Target, a RelE/ParE family toxin of a type II toxin-antitoxin system from a Microbacteriaceae bacterium: MLDSPEWTLEWSLKADRQIRKLDKSVVQRVLRKLEWLKQNPNPRELLTELKDNWAGCYRLRIQEYRVILEILEGTHTLLVLEVGHRKDIYSDQ

Starting binder, a nanobody numbered sequentially along its chain: EVQLVESGGGLVQAGGSLRLSCAASGRTDSISLMGWFRQAPGKERTFVARINMYRGSTYYADSVKGRFTISRDNAKNTVYLQMNSLKPEDTAIYYCAAKGTDSSGSSRTYWGQGTQVTVSS

The two are predicted to dock like this:
Amino acid sequence: MLDSPEWTLEWSLKADRQIRKLDKSVVQRVLRKLEWLKQNPNPRELLTELKDNWAGCYRLRIQEYRVILEILEGTHTLLVLEVGHRKDIYSDQ
Amino acid sequence: EVQLVESGGGLVQAGGSLRLSCAASGRTDSISLMGWFRQAPGKERTFVARINMYRGSTYYADSVKGRFTISRDNAKNTVYLQMNSLKPEDTAIYYCAAKGTDSSGSSRTYWGQGTQVTVSS
Repeated sequence: MLDSPEWTLEWSLKADRQIRKLDKSVVQRVLRKLEWLKQNPNPRELLTELKDNWAGCYRLRIQEYRVILEILEGTHTLLVLEVGHRKDIYSDQ
Repeated sequence: EVQLVESGGGLVQAGGSLRLSCAASGRTDSISLMGWFRQAPGKERTFVARINMYRGSTYYADSVKGRFTISRDNAKNTVYLQMNSLKPEDTAIYYCAAKGTDSSGSSRTYWGQGTQVTVSS
């Protein structure tokens, strides 16, 4: 019996453009990890909270790739803001 | 590539209000987040508030929740910070920031020059 619904994935226009530039094998790995994430009723527990320039956002790591997310509690939505290689995501640390 | 210009700072009595503006120009279609940071004299720059340029979702530092409101006008590529119930500890230079992408595709944070807010007791 499910006590809470599965989380909804949504993609910003920027993130959609970014994932379309990645190799197919990387895309498949990212999508599998996101599917795993949305099945957890408390996805925040599986994510790293970001600070400073990414305040209020979260990171999911897939090898050398990163997904930057916002958690929208009110709509039960995981919003993908950016996806890419860590060097491109964190270039101005 | 992205230029940010703040305005609206000034001197105000405790309990008063100010509205800051930040207009973005350049490669504004790459901006995912915009927001505000502040730096008091002798202190590190700290996060205040930010808004998601896609969905409009907001996030605030605990110290300003309920007093400050961030909003946007996407047609003008502008964000606003409405600051109410101001306190002397809100005195700082307020910087606008935008999370965008440079020409090589890397994520970059762009900064404005800052605007002074002084709250007298």

The site combined target strand residues (including Glu10, Glu70, Leu72, Leu79, Leu81 and Glu82), a loop stretch from Asp52 to Cys57, and helical residues such as Lys14, Asp88 and Ile89. The binder met it with all three CDRs and framework residues Phe37 and Phe47. All structures and binding effects described here came from prediction, with nothing measured at the bench. Each round made replacements in the baseline, the best binder up to that point.

Round 1 combined Arg55 to Gly in CDR2 with Lys99 to Phe in CDR3, for a large predicted loss. Arg55 had formed a salt bridge with target Glu10 and lain against Leu72 and Leu79. Lys99 had paired with target Asp92 and touched Asn53 and Trp54. The variant had no reliable pose, and the two effects could not be separated.

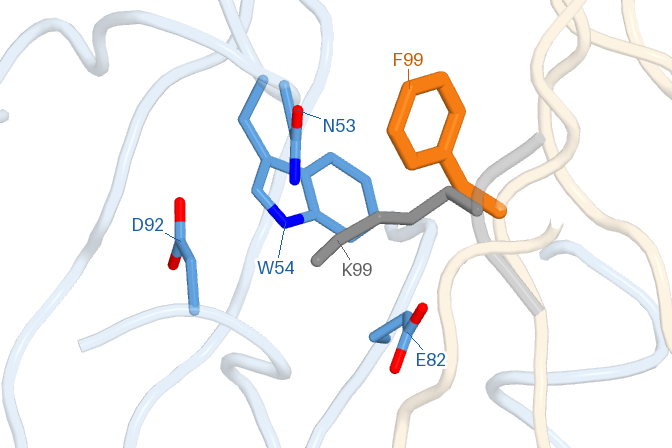
Lys99 to Phe near target Asn53, Trp54 and Asp92, with the old side chain gray, the new one orange and target residues blue. Here and below, any dashes link polar atoms that lie close in one sampled model; the discussion ignores those that don't recur across predictions.

Round 2, Tyr59 to Ser in CDR2, scored far below the baseline. The tyrosine had rested on target Ala55 and Gly56, and no dependable complex emerged without it. Such small residues leave a flat patch of backbone exposed, which a ring can cover and serine probably could not.

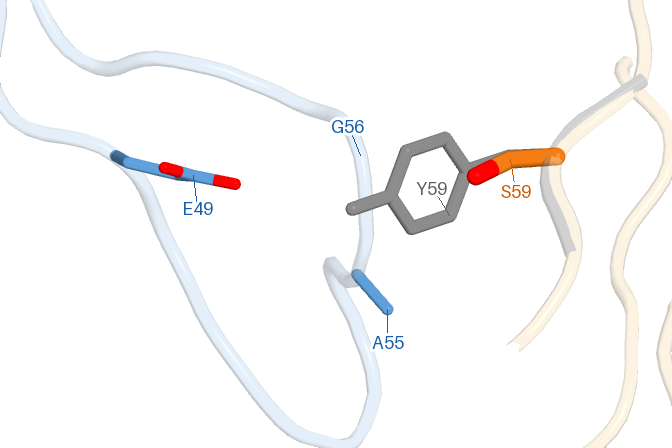
Tyr59 to Ser, overlaid on the baseline pose, near target Ala55 and Gly56.

In round 3, Lys99 to Gln came out ahead in the prediction. Glutamine gave up the salt bridge to target Asp92 but stayed against Asn53 and Trp54, and binder Phe37 gained contact with target Asn53. A neutral polar side chain may have been cheaper to bury here than a charged one. Gln99 entered the baseline.

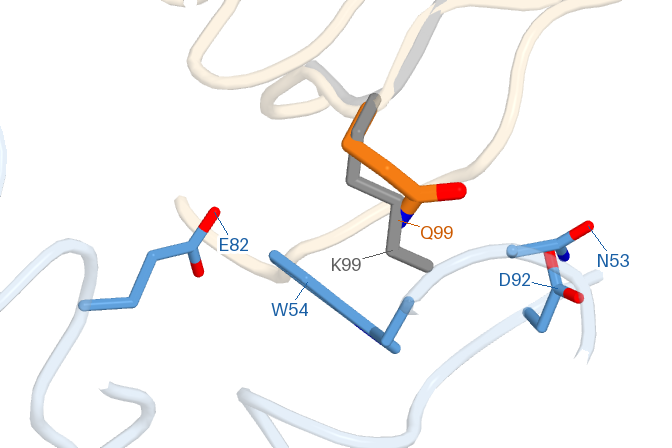
Lys99 to Gln beside target Asn53, Trp54 and Asp92.

Round 4 changed Met34 to Leu in CDR1 and gave a better predicted binder. Neither side chain touched the target consistently. Nearby, binder Ser32 settled against target Trp54 and binder Leu33 against target Cys57, while a few contacts elsewhere lapsed. The benefit was presumably indirect, perhaps through the seating of CDR1. Leu34 was kept.

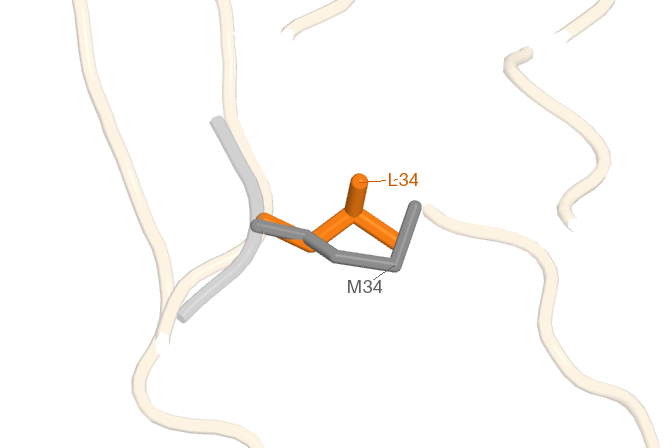
Met34 to Leu, with no target residue close enough to draw.

Asn52 to Met, the CDR2 replacement of round 5, underperformed badly in silico. Asparagine had hydrogen-bonded to target Glu70, whereas methionine leaned on target Trp54 and Leu81. The added hydrophobic contact apparently did not make up for depriving a carboxylate of a polar partner.

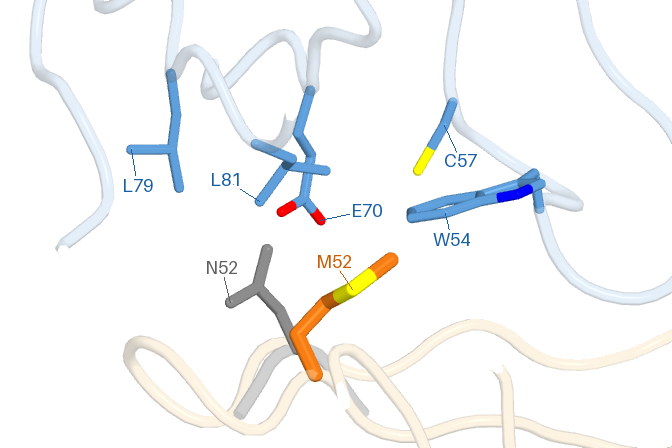
Asn52 to Met among target Trp54, Glu70 and Leu81.

Round 6 tried Ser30 to Glu in CDR1, and the prediction stayed about level. The backbone hydrogen bond to target Lys14 survived, and glutamate added a salt bridge to target Arg17. Exposed ion pairs compete with water, which may be why this one brought no clear benefit. Ser30 stayed.

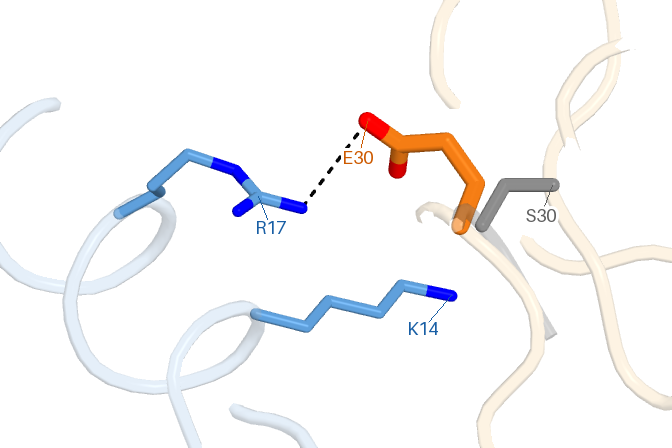
Ser30 to Glu near target Lys14 and Arg17.

With Thr101 to Leu in CDR3, round 7 fell far behind in the prediction. Threonine had touched and hydrogen-bonded to target Lys14. Leucine lay against target Glu82 instead, bonding to it through the backbone, and the pose shifted. A larger side chain with no hydroxyl seemed ill suited to this charged spot.

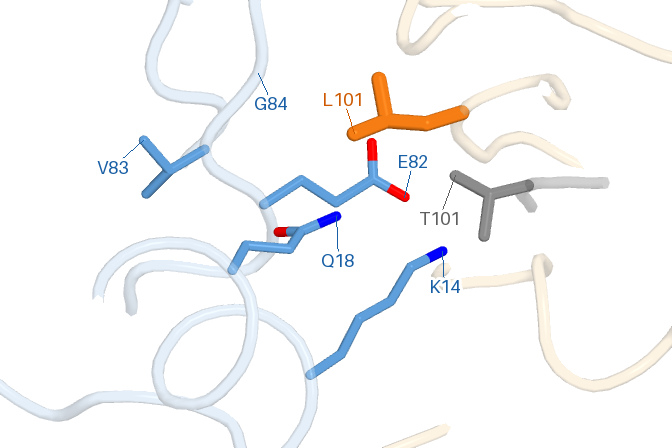
Thr101 to Leu near target Lys14 and Glu82.

Round 8 paired Ser32 to Ala in CDR1 with Tyr59 to Ser and produced a much poorer predicted binder. Ser32 had touched target Trp54 and hydrogen-bonded to Glu82, which the alanine side chain cannot do. No trustworthy pose was found, but Tyr59 to Ser had had that effect alone, so the cost of Ala32 remained unknown.

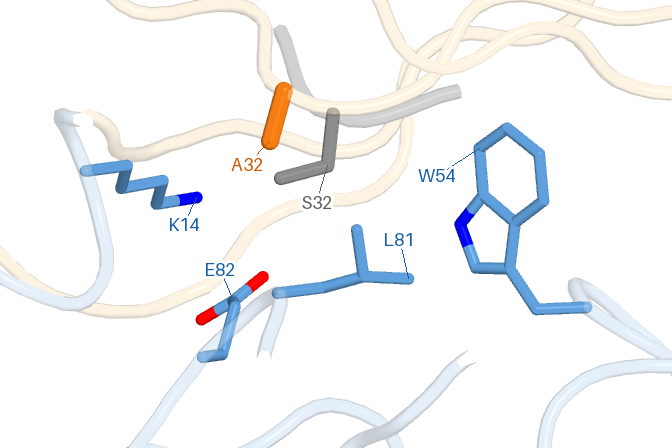
Ser32 to Ala beside target Trp54 and Glu82.

In round 9, Asn52 to Ile scored below the baseline. Isoleucine made contact with target Leu81 but dropped the hydrogen bond to Glu70. The penalty was smaller than with methionine, though it again suggested that nonpolar contact was a poor trade for that bond.

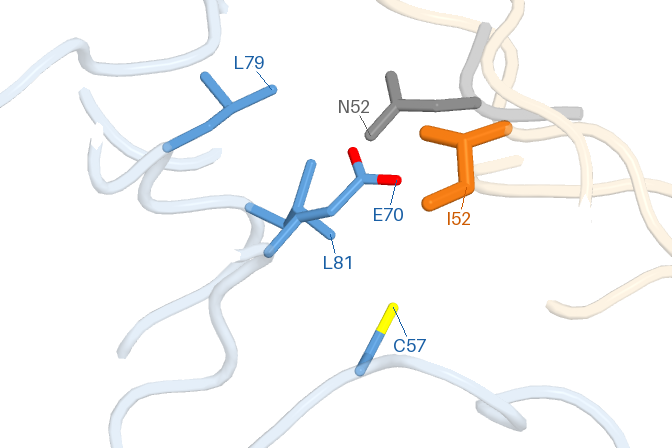
Asn52 to Ile near target Glu70 and Leu81.

Round 10 joined Thr58 to His in CDR2 with Ser107 to Arg in CDR3, and the predicted loss was large. Position 58 had no lasting target contact in either form. Arg107 kept the backbone pairing with target Asp88 and gained a salt bridge to Glu82, but lost serine's hydrogen bonds to Ile89 and Ser91. Binder Thr109 also lost contacts. Arginine may have disturbed CDR3, though neither replacement was tested alone.

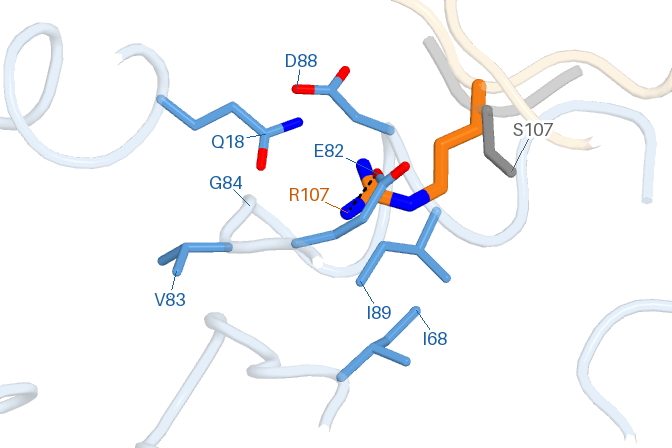
Ser107 to Arg among target Glu82, Asp88 and Ile89.

Round 11, Tyr59 to His together with Ser107 to Phe, also came out far behind in the prediction. Histidine still covered target Ala55 and Gly56. Phenylalanine moved onto target Arg66, Ile68 and Gly84, abandoning the hydrogen bonds to Asp88, Ile89 and Ser91. This pointed toward bulk at binder position 107 as the problem, without clearing His59.

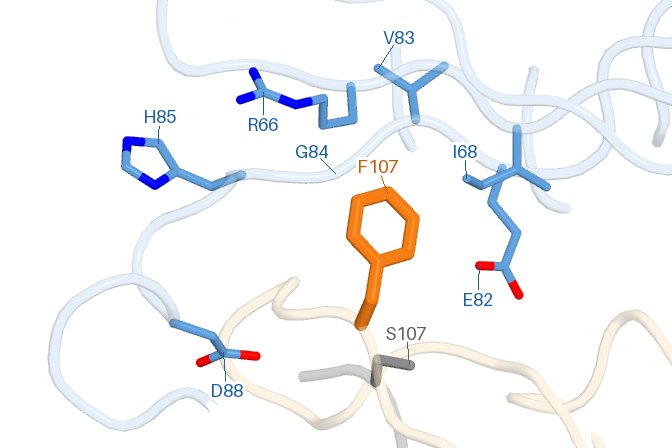
Ser107 to Phe near target Arg66, Ile68, Gly84 and Asp88.

Asn52 to Lys in round 12 made a far poorer predicted binder, with no credible pose. Lysine could in principle have paired with target Glu70, but binder Arg50 already did so. The position seemed to need a short, neutral hydrogen-bond donor, which none of methionine, isoleucine and lysine supplied.

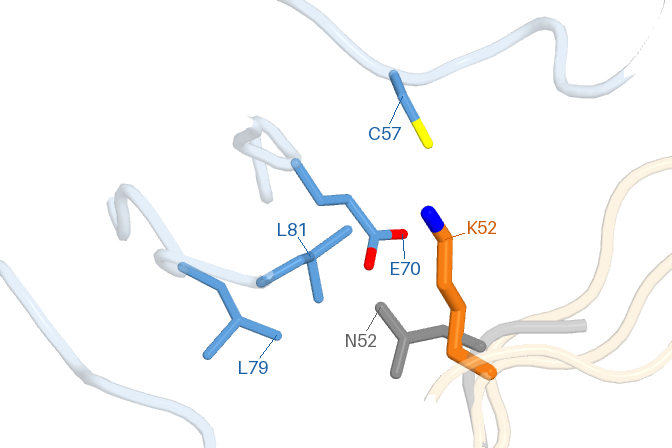
Asn52 to Lys near target Glu70, Leu79 and Leu81.

Round 13 took Tyr59 to Asn and scored well below the baseline. The complex could not be placed with confidence. Like serine, a small amide probably offered too little surface to cover target Ala55 and Gly56.

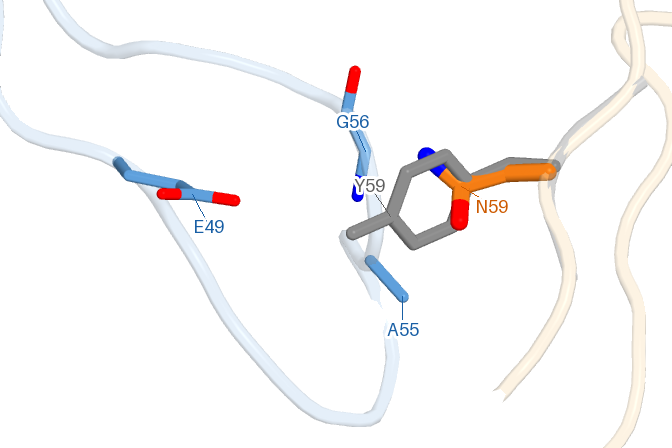
Tyr59 to Asn, superimposed on the baseline pose, near target Ala55 and Gly56.

In round 14, Arg55 to Glu underperformed by a wide margin in silico. It put a negative charge where arginine had paired with target Glu10, and the pose became uncertain. Repulsion between the carboxylates was a likely cause.

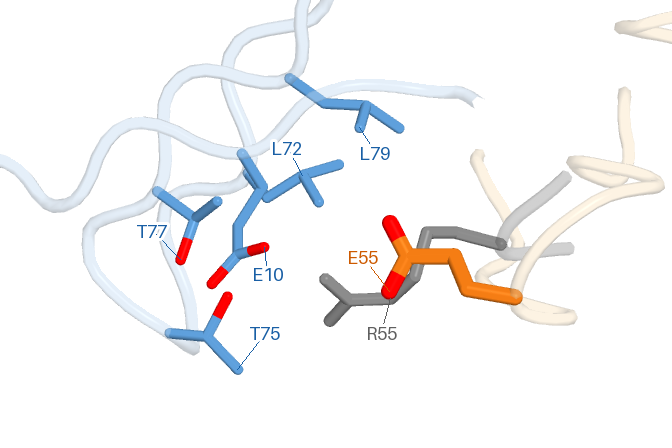
Arg55 to Glu near target Glu10, Leu72 and Leu79.

Round 15 combined Ser57 to Ile in CDR2 with Thr101 to Ser, for a predicted gain. Isoleucine exchanged a hydrogen bond to target Glu70 for packing against Glu70 and Leu72, while binder Arg55 withdrew from the target's Leu72 and Leu79. Ser101 kept the hydrogen bond to target Lys14 that leucine had lost. Ile57 may have covered the nonpolar strand surface better, but the credit could not be divided. Both replacements entered the baseline.

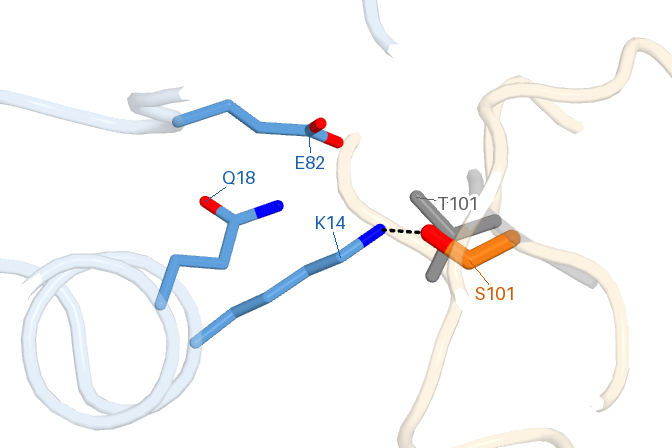
Thr101 to Ser near target Lys14, Gln18 and Glu82.

Arg108 to Lys, in CDR3, left round 16 roughly even with the baseline in silico. Neither residue held a persistent contact with the target, and the charge was unchanged. The replacement was not adopted.

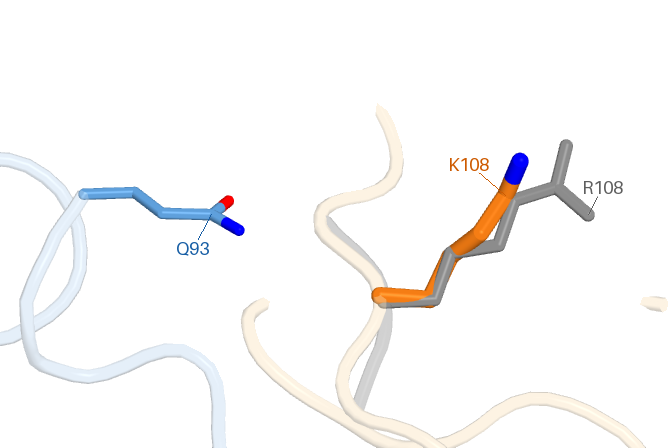
Arg108 to Lys near target Gln93.

Round 17, Tyr59 to Gly, brought a steep predicted loss. With no side chain left to lie over target Ala55 and Gly56, no convincing pose formed. This matched serine and asparagine and strengthened the case for a ring.

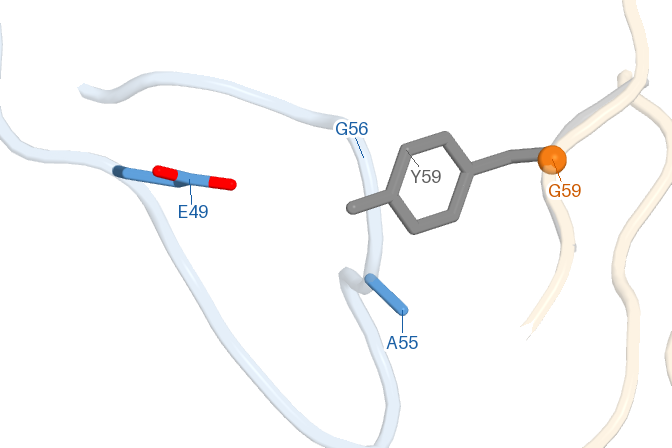
Tyr59 to Gly, laid onto the baseline pose, near target Ala55 and Gly56.

In round 18, Arg55 to Lys scored about the same as the baseline. Lysine reproduced both the packing and the salt bridge with target Glu10. Set beside the glutamate result, this suggested that positive charge mattered more than arginine's particular shape. Arg55 remained.

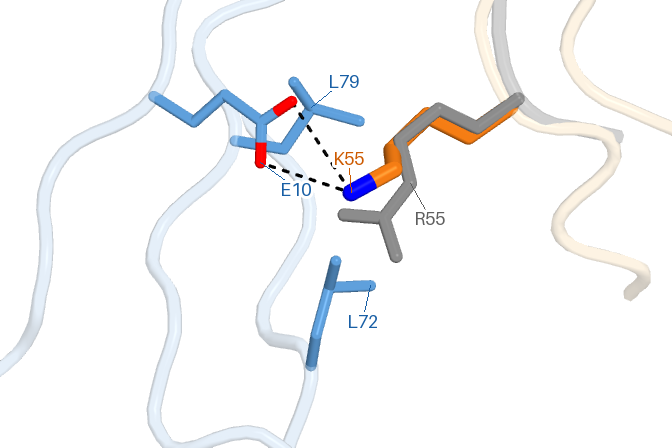
Arg55 to Lys near target Glu10, Leu72 and Leu79.

Round 19 changed Ser32 to Arg and finished far behind in the prediction. Serine had fitted against target Trp54 and Glu82, hydrogen-bonding to the latter, whereas the variant found no reliable placement. Arginine complemented Glu82 in charge but was probably too large for the space.

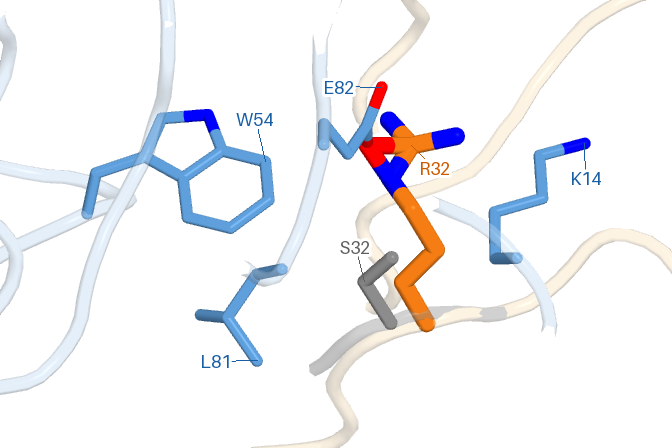
Ser32 to Arg among target Lys14, Trp54 and Glu82.

The best design carried Met34 to Leu, Ser57 to Ile, Lys99 to Gln and Thr101 to Ser. It scored far above the starting binder, and its predicted interface was confident.

Final sequence: EVQLVESGGGLVQAGGSLRLSCAASGRTDSISLLGWFRQAPGKERTFVARINMYRGITYYADSVKGRFTISRDNAKNTVYLQMNSLKPEDTAIYYCAAQGSDSSGSSRTYWGQGTQVTVSS

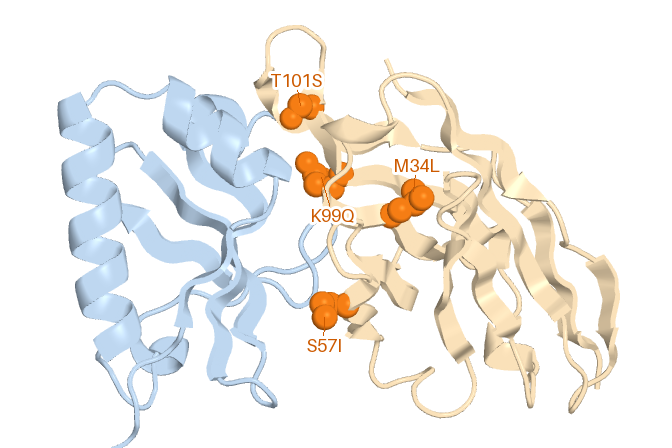
The whole final complex, with the target pale blue, the binder pale orange and the side chains that differ from the start as orange spheres.

For this target, the predictions favored an interface anchored on CDR2: Tyr59 over target Ala55 and Gly56, Asn52 bonded to target Glu70 alongside binder Arg50, and arginine or lysine at 55 facing target Glu10. Binder Tyr54, never varied, lay along target Glu10 to Leu13. Small hydroxyl side chains suited binder position 32 at target Glu82, 101 at target Lys14, and 107 at target Asp88 and Ile89. Glutamine was preferred at 99 beside target Trp54, leucine at 34 away from the target, and isoleucine at 57 against target Leu72, though only tested together with Ser101.

The predictions argued against small residues at binder position 59, hydrophobic or long charged ones at 52, an acid at 55, and bulk at 32, 101 and probably 107. New salt bridges brought no predicted gain in the designs that formed them, so preserving the close polar fit looked more useful than adding charge.